The target was a VOC family protein from an unclassified Shimia.

Target sequence: MALAALTNIITLSISVSDRHASAAWFEEKLGFTLRYHLDDVGWSELNTKTDGVILGMGEQAEPKPGNCVPVFGVEDMEAARSALEAANVRFDGPTQEIPEMVKLATFYDPDNNAFMLAQDLSSQ

Starting nanobody, numbered sequentially along the chain: QVQLVESGGGLVQAGGSLRLSCAASGFTFSKMPRYWYRQAPGKEREWVAAIDGDGDETEYADSVKGRFTISRDNAKNTVYLQMNSLKPEDTAVYYCYVAFYQGYWGQGTQVTVSA

The two are predicted to dock like this:
Amino acid sequence: MALAALTNIITLSISVSDRHASAAWFEEKLGFTLRYHLDDVGWSELNTKTDGVILGMGEQAEPKPGNCVPVFGVEDMEAARSALEAANVRFDGPTQEIPEMVKLATFYDPDNNAFMLAQDLSSQ
Amino acid sequence: QVQLVESGGGLVQAGGSLRLSCAASGFTFSKMPRYWYRQAPGKEREWVAAIDGDGDETEYADSVKGRFTISRDNAKNTVYLQMNSLKPEDTAVYYCYVAFYQGYWGQGTQVTVSA
């Protein structure tokens, strides 16, 4: 029995230098389609060709190679985080809440690979 | 492009004070939570302080509670970290951060606290 109840949505989060150019690049090369641009927070999402898999893009001036972080969906952030912390999973700071958009939390595996949990708040 | 630029770091003696600033540009959502992190040489980056979009709620790592104060000025899109009663253990590069998934990091500002 899993300690955290994940949804069937995963977001592959990357950082890019130009979100609009990258969205066009992925559309042309891999057939991804735009979900939306949120320019006031610097985030864009694309549908991939795999059901339940989203490519999310943040924007930075100098993105580092290998910057992809998997983001697992949860319906109840507090429950998932509490269960993982009780099992000694290390988290990075407090749960981040962007009002009416999302709750986010970063955690690490034993090799210090970073992952995130995301609770969608936009339909509440 | 989103950019975060820290300033106010430097060399200070133990017991002294510094005030860090982080000016942001390229995003307009003023209610983004804002954060300070730090990284000492050879150590992993650690969270230091958080402030919500309105500035009403603040939170601190145990190691800095009572000594550091985070604040924000939304008109200037700037966050601050007032650091008092500094200890050599506070020596680190200090980063500001704004969340949204991986979010955005500043370039960092060095704080060195001499004994």

All structures and outcomes described here were predicted by computation, and none was measured in an experiment.

The first step was Y101E in the binder's CDR3, where the tyrosine lay against target W43, V71 and L104. The variant ranked lower than the starting design, which remained the parent sequence. The model could not place it reliably, but trading an aromatic ring for a negative charge probably suited this hydrophobic patch poorly.

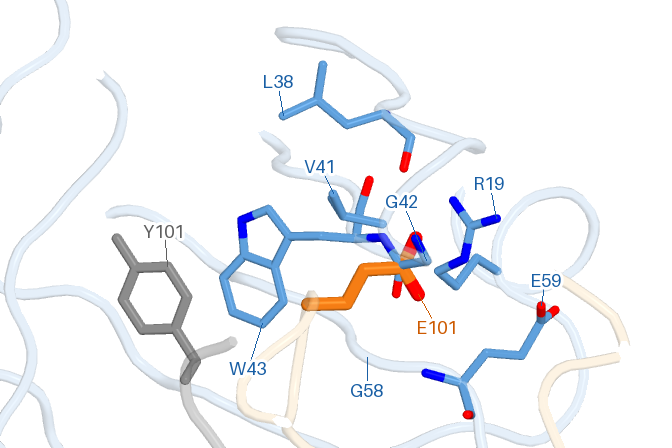
Y101E overlaid on the earlier design's pose near target V41, W43 and E59, with the old side chain gray, the new one orange and target residues blue. These views use one predicted model apiece and draw its polar contacts as dashes; some don't hold up in repeat predictions, and the text doesn't count them.

Next came T28K in CDR1 and A50F in CDR2. T28 shared a backbone hydrogen bond with target D40, while A50 only grazed target P94. The pair came out behind. No dependable pose emerged, so neither mutation could be singled out as the cause.

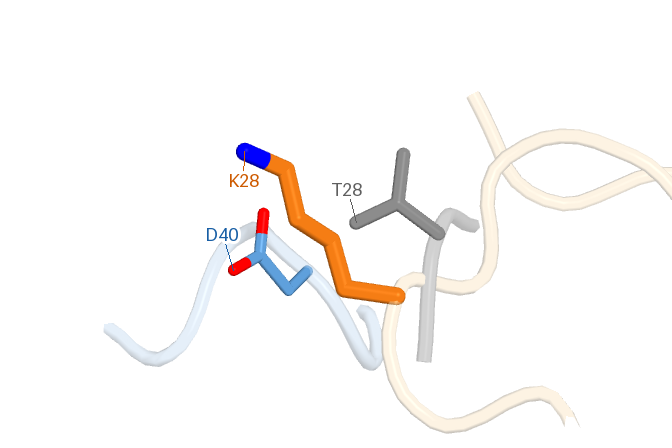
T28K beside target D40.

Y101N put a small, neutral amide in place of the ring that met target W43, V71 and L104. By the model, this variant was less likely to bind, and its placement was uncertain. Since glutamate had also fallen behind, the missing ring seemed a likelier explanation than charge alone.

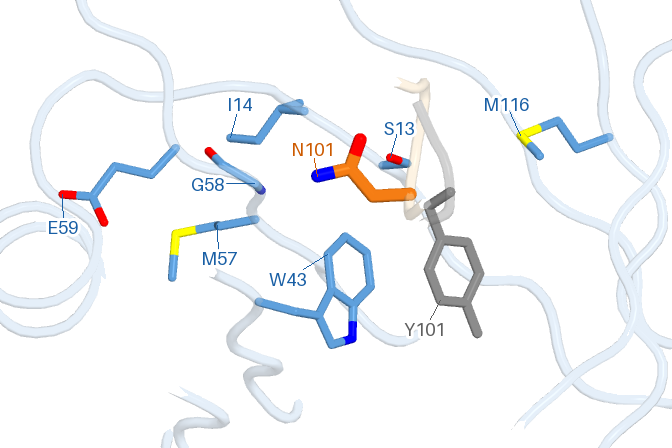
Y101N with target S13, W43, M57 and M116.

A99P changed a CDR3 alanine that rested on target Q96. It ranked higher and became the parent sequence. The proline kept that contact and added target I98, while binder F29 reached target I98 and M101. Proline restricts the backbone, so it may have steadied the loop as well as adding nonpolar surface.

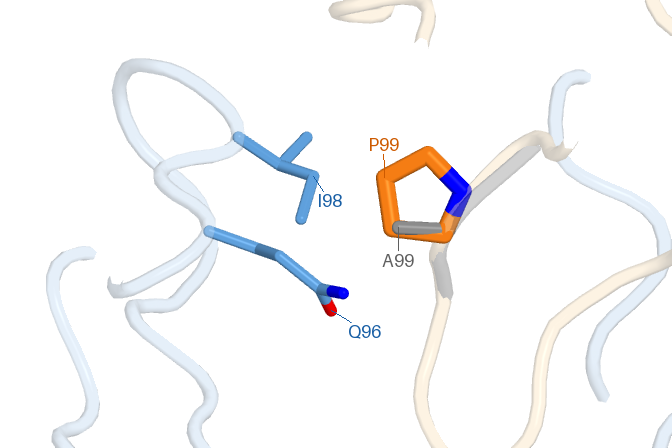
A99P beside target Q96 and I98.

The following step combined P33W, A50V and Y97H. P33 in CDR1 touched target I98, A50 had no consistent partner, and Y97 in CDR3 brushed target Q96. The prediction was about level, and the parent sequence was kept. W33 lay against target E97 and P99, V50 found no steady contact, and H97 hydrogen-bonded to target Q96. Other polar contacts appeared, including a salt bridge from binder R45 to target D92, without any net benefit.

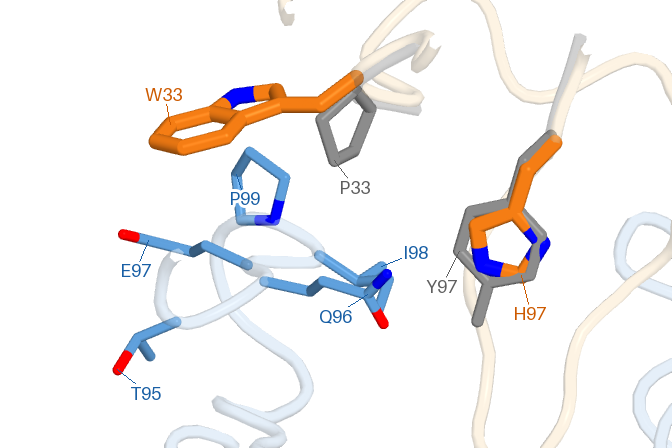
P33W and Y97H along target T95 to P99.

P33W was then tried alone, again replacing the proline against target I98. It ranked lower and gave no trustworthy pose. The bulky indole may have been hard to accommodate in this background.

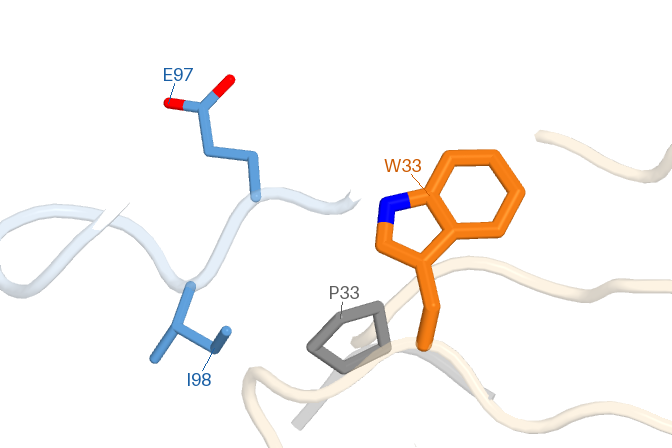
P33W near target E97 and I98.

K31R, F100Y and G103F came together. K31 in CDR1 skimmed target P99. In CDR3, F100 sat among target V41, W43, I98, M101 and V102, while G103 had no stable contact. The result was expected to be a stronger binder, and all three were carried forward. R31 settled against target P99, and Y100 kept the same neighbours. F103 covered target V69, T106, A114 and M116, with its backbone hydrogen-bonded to target Q60. Filling that largely nonpolar patch was a plausible source of the gain, although this step did not isolate it.

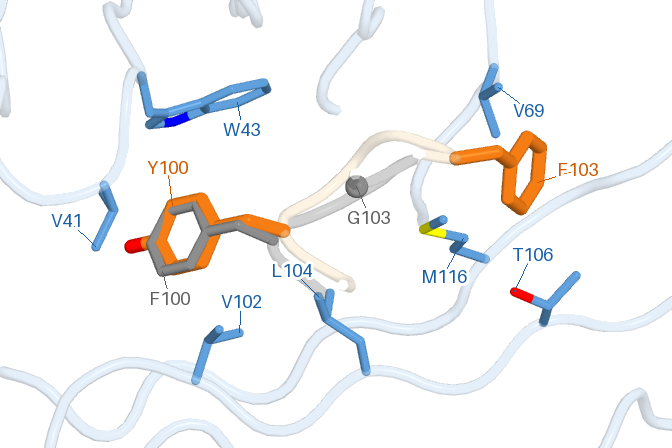
F100Y and G103F among target V41, W43, V69, T106 and M116.

P33W returned on this new parent sequence, where the proline touched target E97 and I98. This time it came out ahead and was retained. The tryptophan lay on target P94 and Q96, bonded through its backbone to target Q96, and hydrogen-bonded to the backbone of target E97. Binder R31 and Y35 gained hydrogen bonds to the target backbone at P99 and P94, respectively. The preceding mutations had perhaps shifted the loops enough for the indole to fit, a reminder that a mutation's effect can depend on its background.

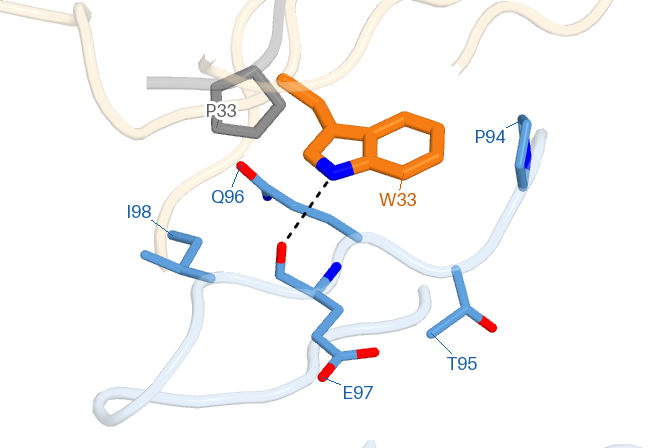
P33W along target P94 to I98.

The next mutations were R31L, Y97F and F103V. R31 bonded to the backbone of target P99 and touched target M101, Y97 grazed target T106, and F103 covered target V69, T106, A114 and M116. The variant ranked far lower. Each replacement made only glancing contact with the target: L31 with I98, F97 with D92, and V103 with Q60 and V69. Losing the arginine's hydrogen bond and the packing at 103 could both have contributed.

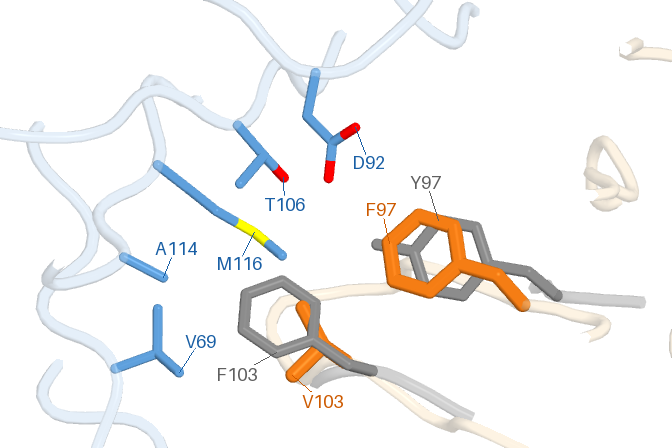
F103V and Y97F with target V69, D92, T106, A114 and M116.

F103S changed only the ring lying over target V69, T106, A114 and M116. By the model, the design became much less likely to bind. Serine made a backbone hydrogen bond to target Q60 but left the patch uncovered, suggesting that a large hydrophobic side chain mattered here.

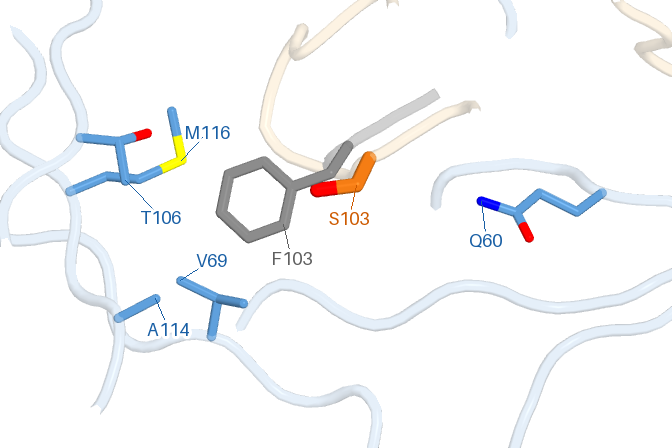
F103S with target Q60, V69, T106, A114 and M116.

Y100F and Y101F removed neighbouring hydroxyls. Y100 touched target V41, W43, I98, M101 and L104, while Y101 met target W43, V71 and L104 and bonded through its backbone to target S13. The pair came out behind. Both rings kept most of their contacts, and binder Q1 lost a hydrogen bond to the backbone of target A61. These modest differences did not clearly explain the result.

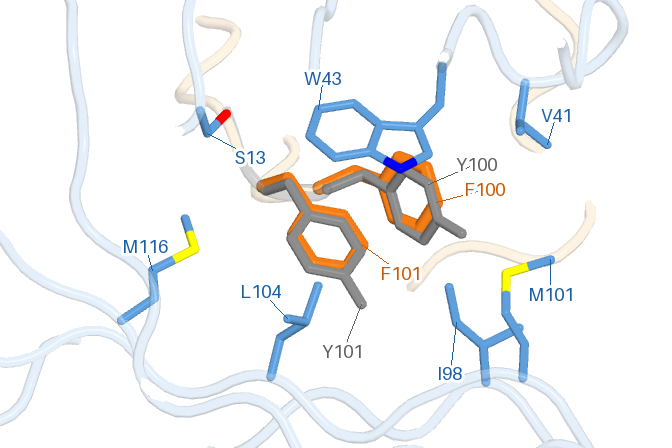
Y100F and Y101F among target S13, V41, W43, I98 and L104.

Q102H replaced a CDR3 glutamine that hydrogen-bonded to target S13 and S15 and to the target backbone at S13 and N67, while resting on target I14 and S15. A much weaker binder was predicted. Histidine preserved the packing and the bonds to the serine side chains, but exchanged the original backbone partners for target S15. The flexible glutamine amide probably reached groups that a rigid ring could not.

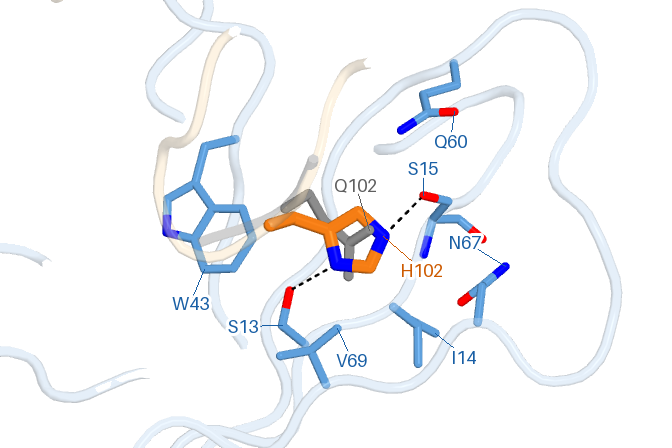
Q102H beside target S13, I14, S15 and N67.

P99L, Y101K and F103M all altered CDR3. Binder P99 made a backbone hydrogen bond to target Q96, Y101 touched target W43, V71 and L104, and F103 covered its patch around target M116. The combination ranked lower. L99 kept the bond and added target L104 and M116. K101 formed a salt bridge with target E45 but lost target V71, and M103 held target A114 and M116 without V69 or T106. The additions apparently did not make up for the lost rings or proline, though their effects could not be separated.

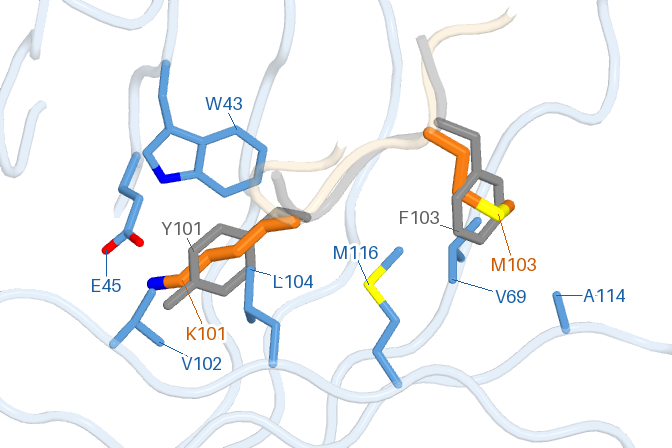
Y101K and F103M with target W43, E45, L104, A114 and M116.

Another step paired E59W in the binder's CDR2 with F103A. The glutamate leaned on target P94, and the phenylalanine on target V69, T106, A114 and M116. This design fell far behind in the prediction and could not be placed with confidence. The loss resembled those with valine and serine at 103, although the tryptophan may also have contributed.

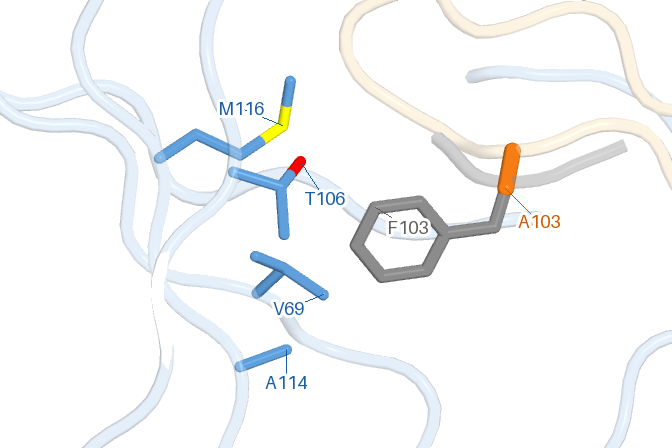
F103A with target V69, T106, A114 and M116.

Y97H and Y100F were then combined. Y97 scarcely reached target T106, whereas Y100 sat among target V41, W43, I98, M101 and L104. The variant ranked higher and became the parent sequence. H97 had no consistent target contact and F100 kept the tyrosine's partners, so the contacts did not explain the gain, and neither mutation could be credited alone. The result did hint that Y101F had been the costly half of the earlier pair.

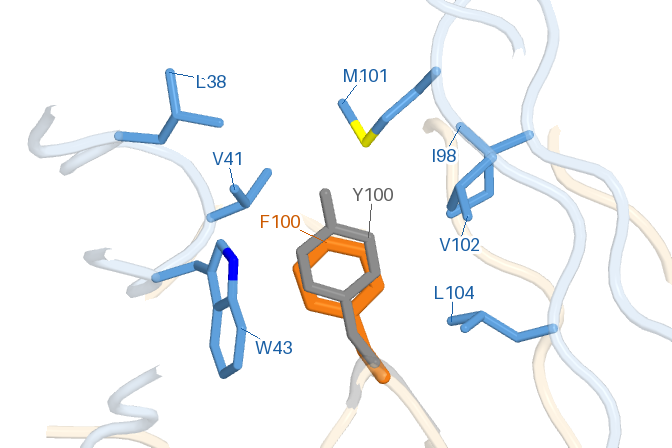
Y100F among target V41, W43, I98, M101 and L104.

R31V shortened the CDR1 residue that touched target I98 and hydrogen-bonded to the backbone of target P99. It was expected to be a much weaker binder and was not kept. Valine only brushed target P99, probably because it lacked both the reach and the side-chain hydrogen-bond donors of arginine.

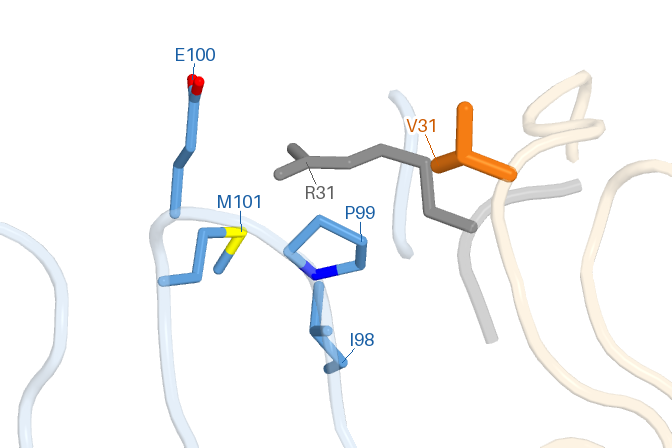
R31V near target I98, P99, E100 and M101.

The best design overall carried K31R, P33W, Y97H, A99P and G103F, with position 100 back at its original phenylalanine. It ranked far higher than the start, and its interface was predicted with confidence.

Final sequence: QVQLVESGGGLVQAGGSLRLSCAASGFTFSRMWRYWYRQAPGKEREWVAAIDGDGDETEYADSVKGRFTISRDNAKNTVYLQMNSLKPEDTAVYYCHVPFYQFYWGQGTQVTVSA

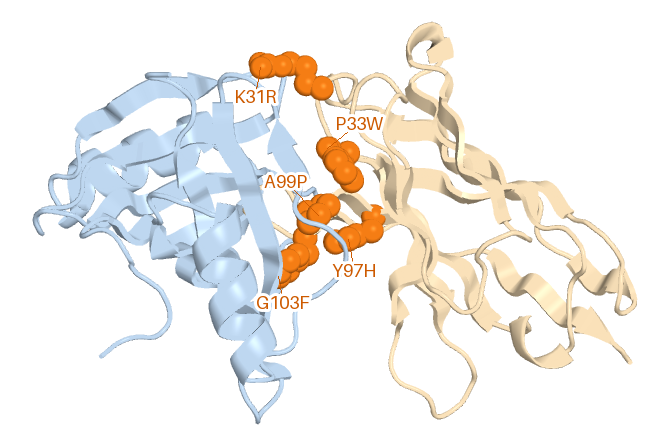
The final complex, with the target pale blue, the binder pale orange and side chains differing from the start shown as orange spheres.

Against this target, the predictions favored an interface centred on binder positions 100 to 103. Position 100 held an aromatic ring against target V41, W43, I98 and M101. Tyrosine was preferred at 101, beside target W43, V71 and L104, and glutamine at 102, bonding to target S13, S15 and N67. Position 103 did best with phenylalanine spread over target V69, T106, A114 and M116.

Around this core, the model favored proline at binder position 99, a long hydrogen-bond donor such as arginine at 31, and tryptophan at 33, although that tryptophan helped only after other loop changes. The predictions argued against small side chains at 103, charged or small polar ones at 101, histidine at 102 and aliphatic residues at 31.